Changing an antibody Fv against a putative Ekhidna endonuclease

The starting design is an antibody Fv that meets its target mainly through the third heavy-chain loop, CDR-H3, and all three light-chain loops. The target is a putative endonuclease from Ekhidna, or possibly one domain of it. All structures and binding outcomes here are computed predictions, with no measurements behind them.

Target: MYYVYILSNYSKTVFYVGMTDDPGRRMYEHKNKIYPGFTEKYNCDLLLYYEEFEGSDQAAHREHQLKRYRKEWKRNLIDSLNPDWKDLTDRFPFEP

Starting design: VH: QVQLQESGPGLVAPSQSLSITCTVSGFSLTSSSVNWVRQPPGKGLEWLGMIWGKGSTAYNSALKSRLSISKDNSKSQVFLKMNSLHTDDTARYYCARSLMRTLSYWGQGTTLTVSS VL: DIVLTQSPASLSASVGETVTITCRASGNVVDLLAWYQQKQGKSPQLLVYYASTLADGVPSRFSGSGSGTQYSLKINSLQPEDFGSYYCQHSYDILFTFGGGTKLEIK

Predicted starting complex, target first:
């Protein structure tokens, strides 16, 4: 199972689109800044939205589409799954 | 390898209750959502409701008072109950697995006729 | 609640023609729109999801397009096996809503 997801910073003004086959591990890595990059630099560690796919090619195509969305469309997608804008990380438990 | 198969009574009298079973294979009910959809003869598709992997449910608001969805994870079965049947409930009833915010896998459906 | 209006309700076309079916939403569904094909006596089958992505095994003569409140399904070079009913569906509220359907008949 593959996931395309949207993260934000605390103030919900910066968004990041990523893809993973292990959302629990990936969110642990984001929250602990294990790897340098965009989410580490801009503090994007809130999981606000995700989509599930059976195939990696499907997920990769969708990730590319979502990366090109304007902020307004990303906010609309988040509203459709997560109208309270809560951190959804606990839907993917992970134990390091 | 993913399969869904509906089984039900076929014919039921008005005012009685419907019980339809969806038996699934190739995926776990604990990690996937299953939906019920019906189609009256010659008419379109109508979503009835769903049950999530964790057991919460949601229903079509127009039918919510008459519907109940439950499951038995160990038997790989999802159950649809509908009370107070009338002839307008005559339809083909499908169960379907949702993925990618779509109904990706469908059973073949079972026909319910509500007739006196 | 966001409702879907499909047009036309029925359509006749010849093999080899290109047809377009439309789906209008009463509110923005943010590309959370799918298309299904249902052949007579069969279960629906997913054709397109997220407005424009073909499901696995669907011929490339099918394409989905649109955004916001206006979506379309296009079938290029119509084949005899393409006739049947077509439905759009949105999942904007996590719940599923279907359009009224379009019956495609071959002349």
């Amino acid at each position: 199972m593959y996931y395309v997801y949207i993260l934000s910073n605390y103030s919900k003004t910066v968004f990041y689109v990523g893809m993973t086959d292990d959302p629990g591990r990936r969110m642990y890595e984001h929250k602990n800044k294990i790897y340098p990059g965009f989410t580490e630099k801009y503090n994007c560690d809130l999981l606000l939205y995700y989509e599930e796919f059976e195939g990696s090619d499907q997920a990769a195509h969708r990730e590319h589409q979502l990366k090109r969305y304007r902020k307004e469309w990303k906010r609309n997608l988040i509203d459709s799954l997560n109208p309270d804008w809560k951190d959804l990380t606990d839907r993917f438990p992970f134990e390091p | 390898q993913v399969q869904l198969q509906e089984s039900g009574p076929g014919l039921v009298a008005p005012s009685q209750s419907l019980s339809i079973t969806c038996t699934v294979s190739g995926f776990s009910l604990t990690s996937s959502s299953v939906n019920w959809v019906r189609q009256p003869p010659g008419k379109g598709l109508e979503w009835l409701g769903m049950i999530w992997g964790k057991g919460s449910t949601a229903y079509n608001s127009a039918l919510k008072s008459r519907l109940s969805i439950s499951k038995d994870n160990s038997k790989s079965q999802v159950f649809l109950k509908m009370n107070s049947l009338h002839t307008d409930d005559t339809a083909r009833y499908y169960c379907a697995r949702s993925l990618m915010r779509t109904l990706s896998y469908w059973g073949q459906g079972t026909t319910l006729t509500v007739s006196s | 609640d966001i409702v879907l209006t499909q047009s036309p309700a029925s359509l006749s076309a010849s093999v080899g023609e290109t047809v377009t079916i439309t789906c209008r939403a009463s509110g923005n569904v943010v590309d959370l729109l799918a298309w299904y094909q249902q052949k007579q006596g069969k279960s629906p089958q997913l054709l397109v999801y997220y407005a424009s992505t073909l499901a696995d095994g669907v011929p490339s003569r099918f394409s989905g397009s649109g955004s916001g409140t206006q979506y379309s399904l296009k079938i290029n070079s119509l084949q005899p096996e393409d006739f049947g009913s077509y439905y759009c569906q949105h999942s904007y509220d996590i719940l599923f809503t279907f359009g009224g359907g379009t019956k495609l008949e071959i002349k």

Residues are numbered sequentially along each chain, not by an antibody scheme. CDR-H3 lies against the target's Phe53 and Glu54, where heavy-chain Arg97 makes a salt bridge, and reaches across to target Ser80. The light chain covers helical residues including Arg62, Leu77 and Leu81. Each candidate is made from the working design, the best so far, and compared with it.

The first candidate changes light-chain tyrosine 92 to histidine. This CDR-L3 tyrosine rests on target Ser80. Is the variant predicted to be a weaker or stronger partner? Much weaker, it appears. It has no reliable pose from which to read contacts, but the smaller, more polar ring may cover the helix less well.

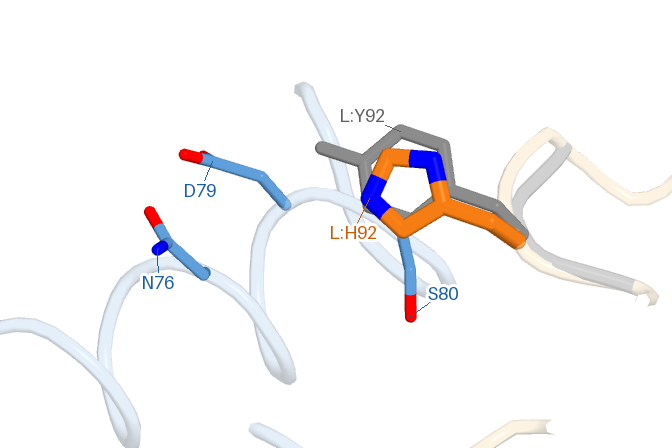
Light-chain tyrosine 92 to histidine near target Asn76, Asp79 and Ser80, with the old side chain gray, the new one orange and the target's residues blue. Here and below, any dashes link polar atoms that lie close in one sampled model; some don't hold up in repeat predictions, and the text doesn't count them.

Next come heavy-chain methionine 100 to alanine and light-chain isoleucine 94 to tryptophan. The methionine, in CDR-H3, lies against target Phe53, and the isoleucine, in CDR-L3, against target Leu81. How is this variant expected to fare against the working design? It fares worse, and its placement is uncertain. Alanine may leave a gap and tryptophan may crowd its neighbours, but the two effects cannot be separated.

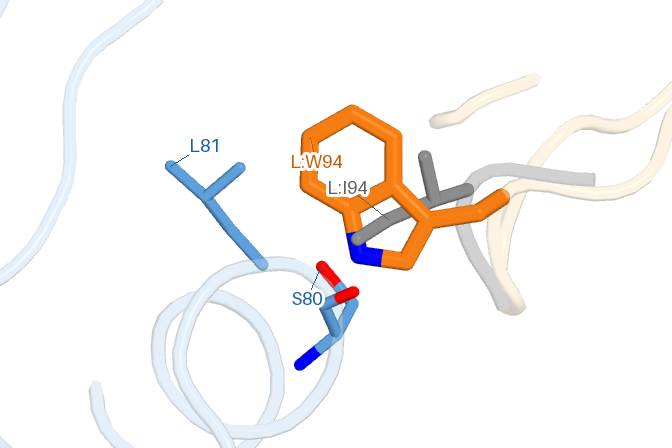
Light-chain isoleucine 94 to tryptophan beside target Ser80 and Leu81.

Heavy-chain methionine 100 to alanine is now paired with light-chain serine 52 to leucine. The methionine touches target Phe53, while the CDR-L2 serine hydrogen-bonds to target Gln65. Does the pair strengthen or weaken the modelled complex? It weakens it, leaving no dependable pose. Leucine cannot make the serine's side-chain bond. Since both alanine candidates lose ground, the methionine may matter, though it is never changed alone.

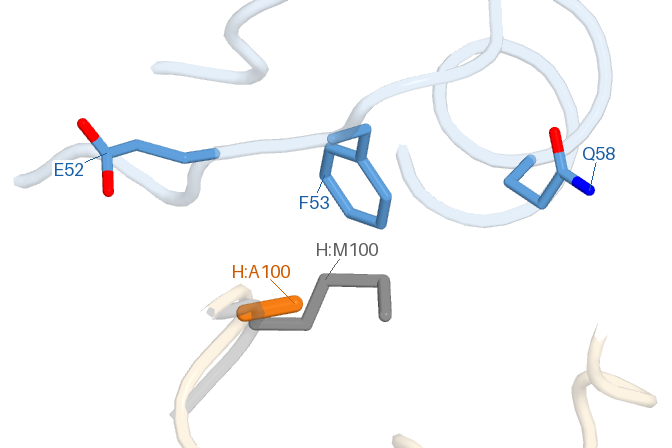
Heavy-chain methionine 100 to alanine beside target Glu52, Phe53 and Gln58.

Light-chain Asp31, in CDR-L1, hydrogen-bonds to target Tyr69. What does aspartate 31 to valine do to the predicted strength of the complex? It weakens it greatly. The new contacts are unknown, but valine offers neither a hydrogen-bonding side chain nor a negative charge, which may be useful near target Arg62.

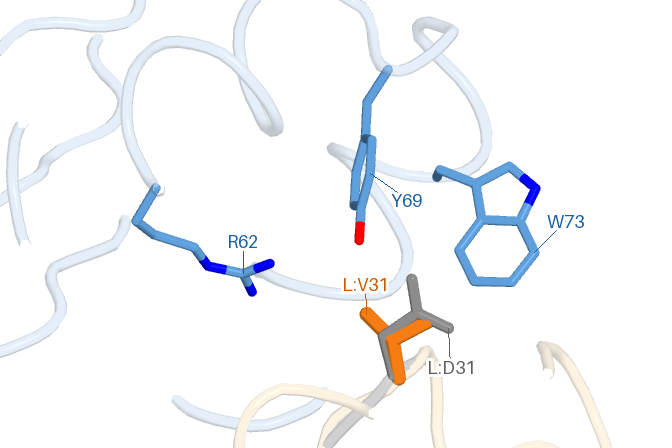
Light-chain aspartate 31 to valine, laid onto the earlier design's pose, with target Arg62, Tyr69 and Trp73.

Light-chain Tyr50, in CDR-L2, sits against target Glu51, Phe53 and Arg62. Does tyrosine 50 to lysine make this Fv a weaker binder in the prediction? Yes, far weaker, with no settled placement. Although lysine could in principle pair with Glu51, it gives up a flat ring and brings positive charge toward Arg62, either of which could explain the loss.

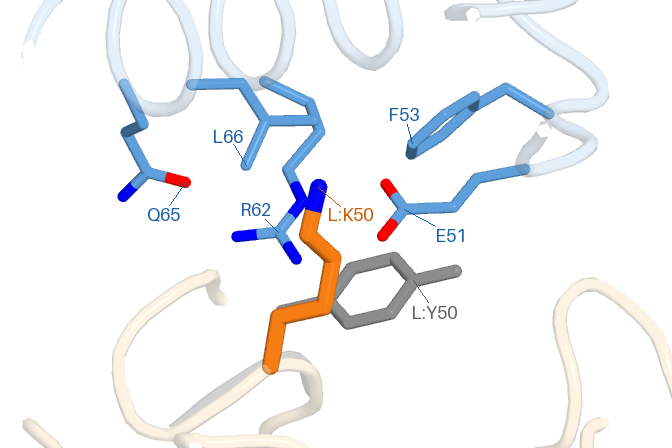
Light-chain tyrosine 50 to lysine, laid onto the earlier design's pose, with target Glu51, Phe53 and Arg62.

Another candidate changes heavy-chain arginine 101 to glutamine. This CDR-H3 arginine leans on target Ser80 and hydrogen-bonds to both its side chain and its backbone. Is the variant a weaker or stronger predicted partner? Far weaker, it appears. No trustworthy pose emerges, but glutamine is shorter and uncharged, and probably cannot reproduce those bonds.

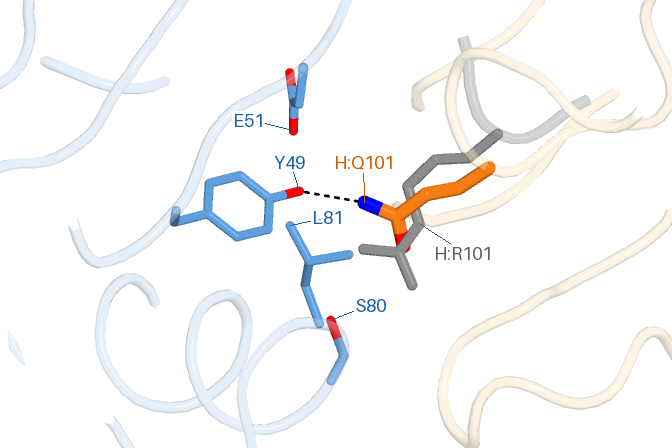
Heavy-chain arginine 101 to glutamine among target Tyr49, Glu51, Ser80 and Leu81.

Light-chain leucine 32 to phenylalanine alters a CDR-L1 residue that meets target Leu77. How does this variant compare with the working design? It is predicted to fare much worse, and cannot be placed with confidence. Both side chains are hydrophobic, so the likely difficulty is fitting a broad, rigid ring into the leucine's space.

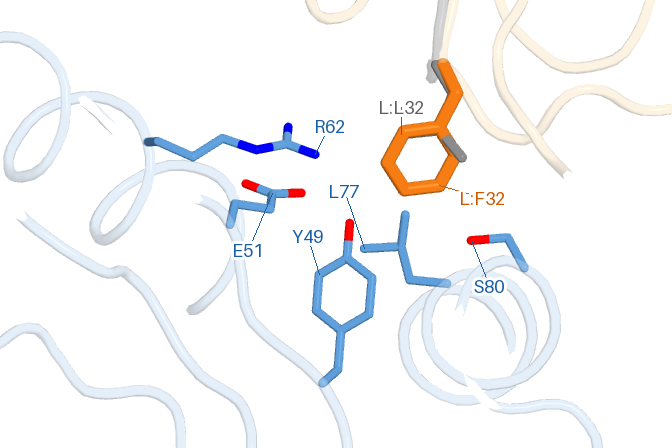
Light-chain leucine 32 to phenylalanine, laid onto the earlier design's pose, with target Tyr49, Arg62 and Leu77.

Two light-chain changes follow together, valine 30 to methionine and threonine 53 to leucine. The CDR-L1 valine nestles against target Trp73, Asn76 and Leu77, while the CDR-L2 threonine only grazes target His61 and Gln65. Do they strengthen or weaken the computed complex? They weaken it, and the pose becomes unclear. Methionine may be too long, or leucine ill suited to polar neighbours, but neither can be singled out.

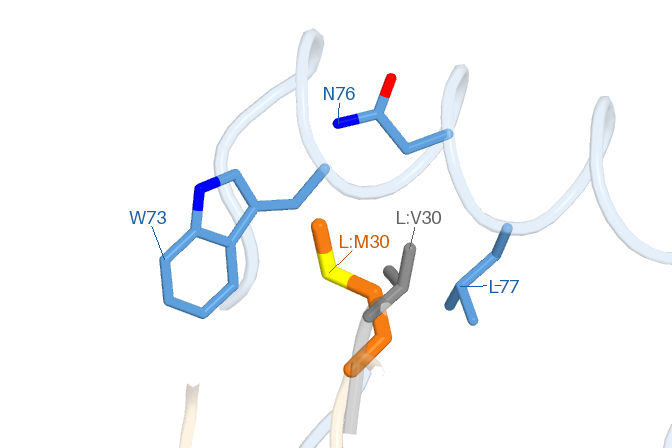
Light-chain valine 30 to methionine beside target Trp73, Asn76 and Leu77.

Light-chain Ser91, in CDR-L3, has no lasting contact with the target. What does serine 91 to asparagine do to predicted binding? It strengthens it, and this candidate becomes the working design.

The asparagine makes no lasting target contact either, but other residues shift. Heavy-chain Arg101 gains a hydrogen bond to target Tyr49, and light-chain Tyr50 gains one to target Glu51. Meanwhile light-chain Val30 leaves target Trp73, and light-chain Tyr49 and Ser52 lose their bonds to target Gln58 and Gln65. The benefit seems indirect, perhaps through the way the loops settle.

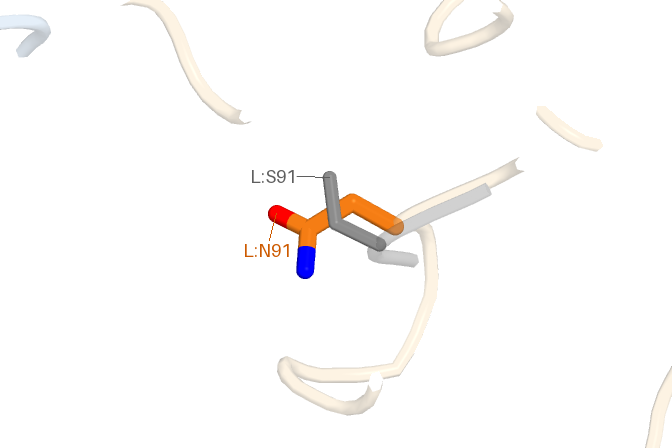
Light-chain serine 91 to asparagine, with no target residue close enough to be drawn.

Nearby in CDR-L3, light-chain Asp93 just brushes target Ser80. Does aspartate 93 to asparagine make the Fv a weaker predicted binder? No, a stronger one, and the change is kept. Asparagine also touches Ser80 only lightly, while light-chain Val30 regains target Trp73. Removing a negative charge near target Asp79, with little alteration in shape, may ease repulsion.

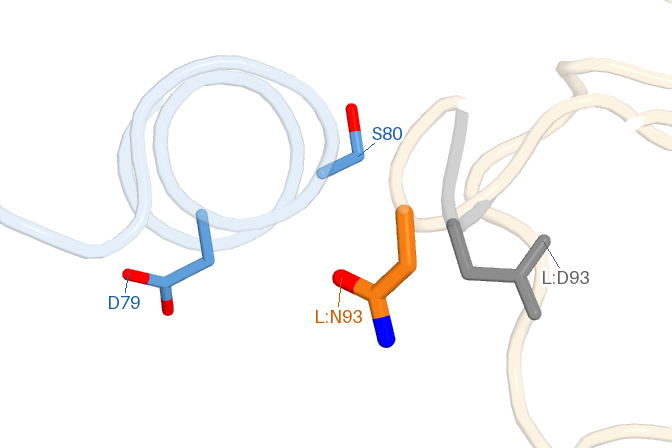
Light-chain aspartate 93 to asparagine near target Asp79 and Ser80.

The next candidate combines heavy-chain arginine 101 to leucine with light-chain asparagine 93 to threonine. The arginine now hydrogen-bonds to target Tyr49 and Ser80, whereas the asparagine skims Ser80. Is this a weaker or stronger partner in the model? Much weaker, it appears, with no credible pose. Leucine cannot supply the arginine's hydrogen bonds, which makes it the likelier cause, although threonine may contribute.

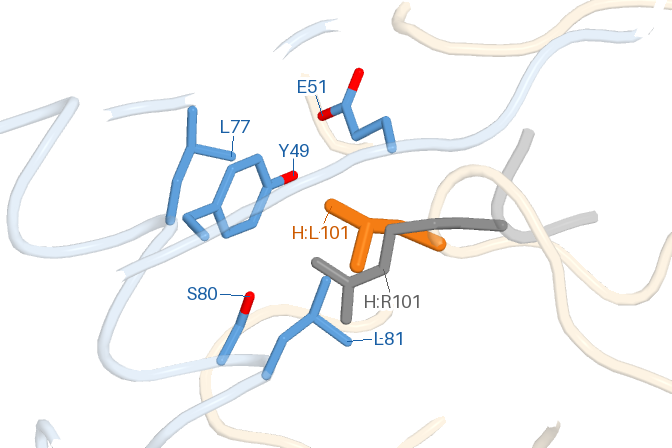
Heavy-chain arginine 101 to leucine among target Tyr49, Glu51, Ser80 and Leu81.

Light-chain Leu32 still rests on target Leu77. How is leucine 32 to glycine expected to fare? Far worse, and its position on the target is unresolved. Glycine removes the hydrophobic side chain and may loosen the loop. Taken with phenylalanine, this suggests a space that needs filling by something close to leucine's size.

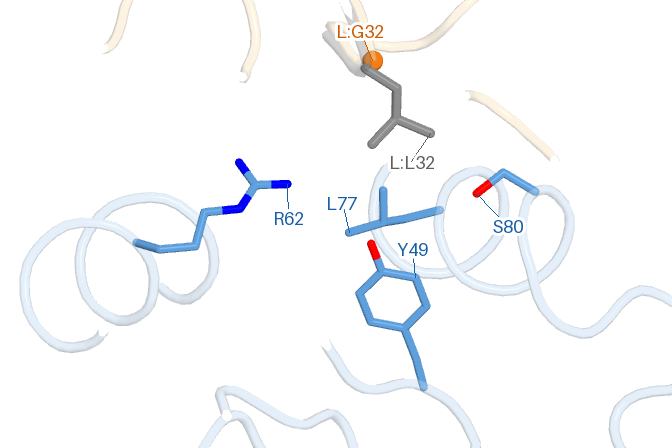
Light-chain leucine 32 to glycine, laid onto the earlier design's pose, with target Tyr49, Arg62 and Leu77.

Now the heavy chain takes serine 31 to threonine and threonine 102 to serine. The CDR-H1 serine hardly reaches target Glu52, and the CDR-H3 threonine has no persistent target contact. Does this pair strengthen or weaken the predicted complex? It strengthens it, and both changes carry forward. The new residues remain just as peripheral, but heavy-chain Arg101 now also presses against target Ser80. A small adjustment of CDR-H3 is plausible, though the contacts do not show which change helps.

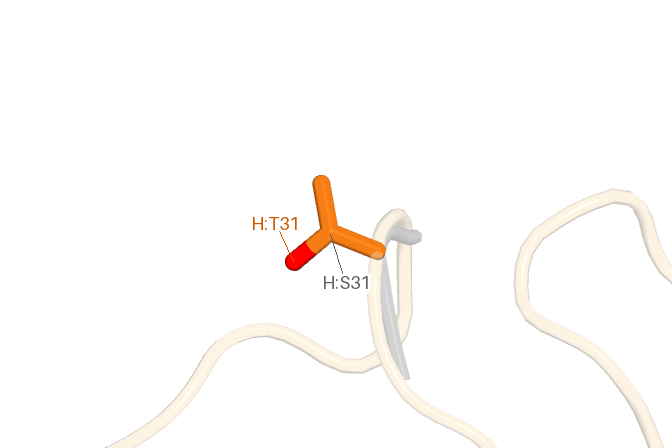
Heavy-chain serine 31 to threonine, with no target residue close enough to be drawn.

Heavy-chain arginine 101 to tyrosine comes with light-chain tyrosine 49 to histidine. The arginine lies against target Tyr49, Glu51 and Ser80, hydrogen-bonding to Tyr49 and Ser80. The light-chain tyrosine, a framework residue, only glances off target Phe53 and Gln58. What do these changes do to the modelled strength of the complex? They weaken it sharply, and no firm pose remains. A neutral ring probably cannot replace arginine's charged, flexible reach, as the earlier substitutions also suggest, but the histidine's share is unknown.

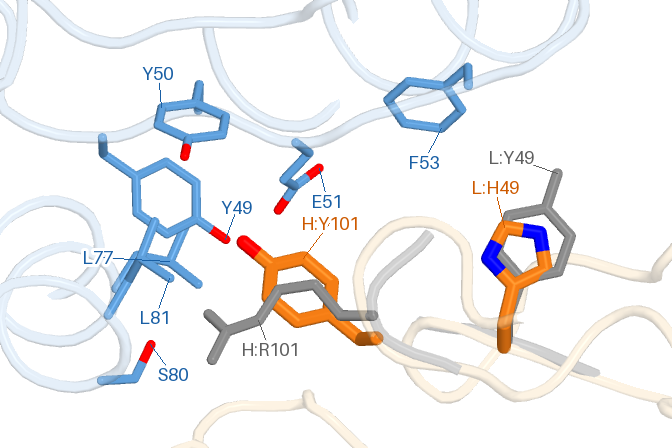
Heavy-chain arginine 101 to tyrosine and light-chain tyrosine 49 to histidine, laid onto the earlier design's pose, with target Tyr49, Glu51, Phe53 and Ser80.

Consider light-chain leucine 32 to isoleucine together with light-chain tyrosine 50 to phenylalanine. The leucine touches target Leu77, and the tyrosine lies against target Glu51, Phe53 and Arg62, with a hydrogen bond to Glu51. Do they make the Fv a weaker predicted binder? No, a stronger one, and both enter the working design.

Isoleucine keeps the Leu77 contact, and phenylalanine keeps all three neighbours without the hydrogen bond. The ring therefore seems to matter more than its hydroxyl. The fit may be snugger, but neither change can take the credit alone.

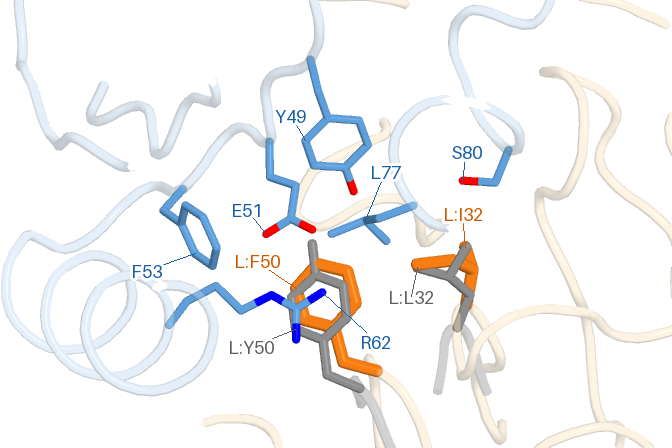
Light-chain tyrosine 50 to phenylalanine and leucine 32 to isoleucine, with target Glu51, Phe53, Arg62 and Leu77.

A further candidate changes light-chain isoleucine 32 to leucine and light-chain phenylalanine 50 to tryptophan. The isoleucine meets target Leu77, and the phenylalanine meets target Glu51, Phe53 and Arg62. Is the variant predicted to be a weaker or stronger partner? Far weaker, it appears, and without a reliable pose. Leucine served in earlier working designs, so tryptophan's bulky double ring is the likelier problem, though it is not tested alone.

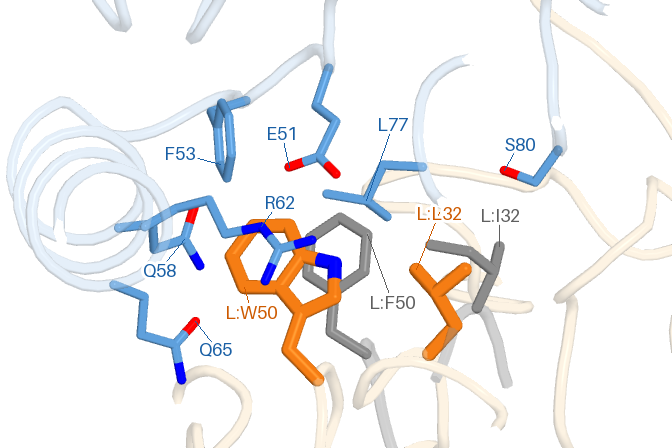
Light-chain phenylalanine 50 to tryptophan and isoleucine 32 to leucine, with target Glu51, Phe53, Arg62 and Leu77.

The best design overall carries heavy-chain Thr31 and Ser102 with light-chain Ile32, Phe50, Asn91 and Asn93. It is predicted to bind far better than the starting design, with a confidently modelled interface.

Final design: VH: QVQLQESGPGLVAPSQSLSITCTVSGFSLTTSSVNWVRQPPGKGLEWLGMIWGKGSTAYNSALKSRLSISKDNSKSQVFLKMNSLHTDDTARYYCARSLMRSLSYWGQGTTLTVSS VL: DIVLTQSPASLSASVGETVTITCRASGNVVDILAWYQQKQGKSPQLLVYFASTLADGVPSRFSGSGSGTQYSLKINSLQPEDFGSYYCQHNYNILFTFGGGTKLEIK

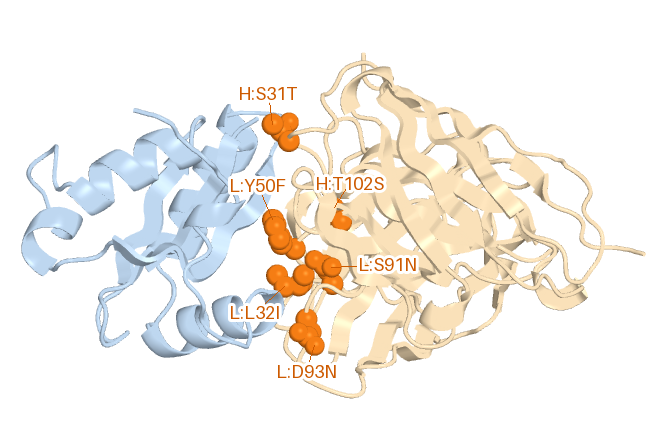
The whole final complex, with the target pale blue, the binder pale orange and the side chains that differ from the start as orange spheres.

Against this target, the predictions favor a long, positive hydrogen-bond donor at heavy-chain 101, where arginine ties together target Tyr49, Glu51, Ser80 and Leu81. They favor a six-membered aromatic ring at light-chain 50 against target Glu51, Phe53 and Arg62, a medium-sized branched hydrophobic residue at light-chain 32 against target Leu77, and tyrosine at light-chain 92 over target Ser80. Asparagine suits light-chain 91 and 93, with the latter finally making a backbone hydrogen bond to target Ser80.

Heavy-chain Met100 on target Phe53 and light-chain Val30 and Ile94 on target Asn76 and Leu81 look worth keeping, though they are changed only in pairs. The final model also joins heavy-chain Arg97 to target Glu54 and heavy-chain Lys54 to the backbone of target Asp90, neither of which is tested.

The predictions argue against replacing heavy-chain Arg101, greatly enlarging or shrinking light-chain 32, placing lysine or probably tryptophan at light-chain 50, and exchanging light-chain Asp31 for valine. They favor preserving the central contacts while making modest changes of shape and charge in and around them.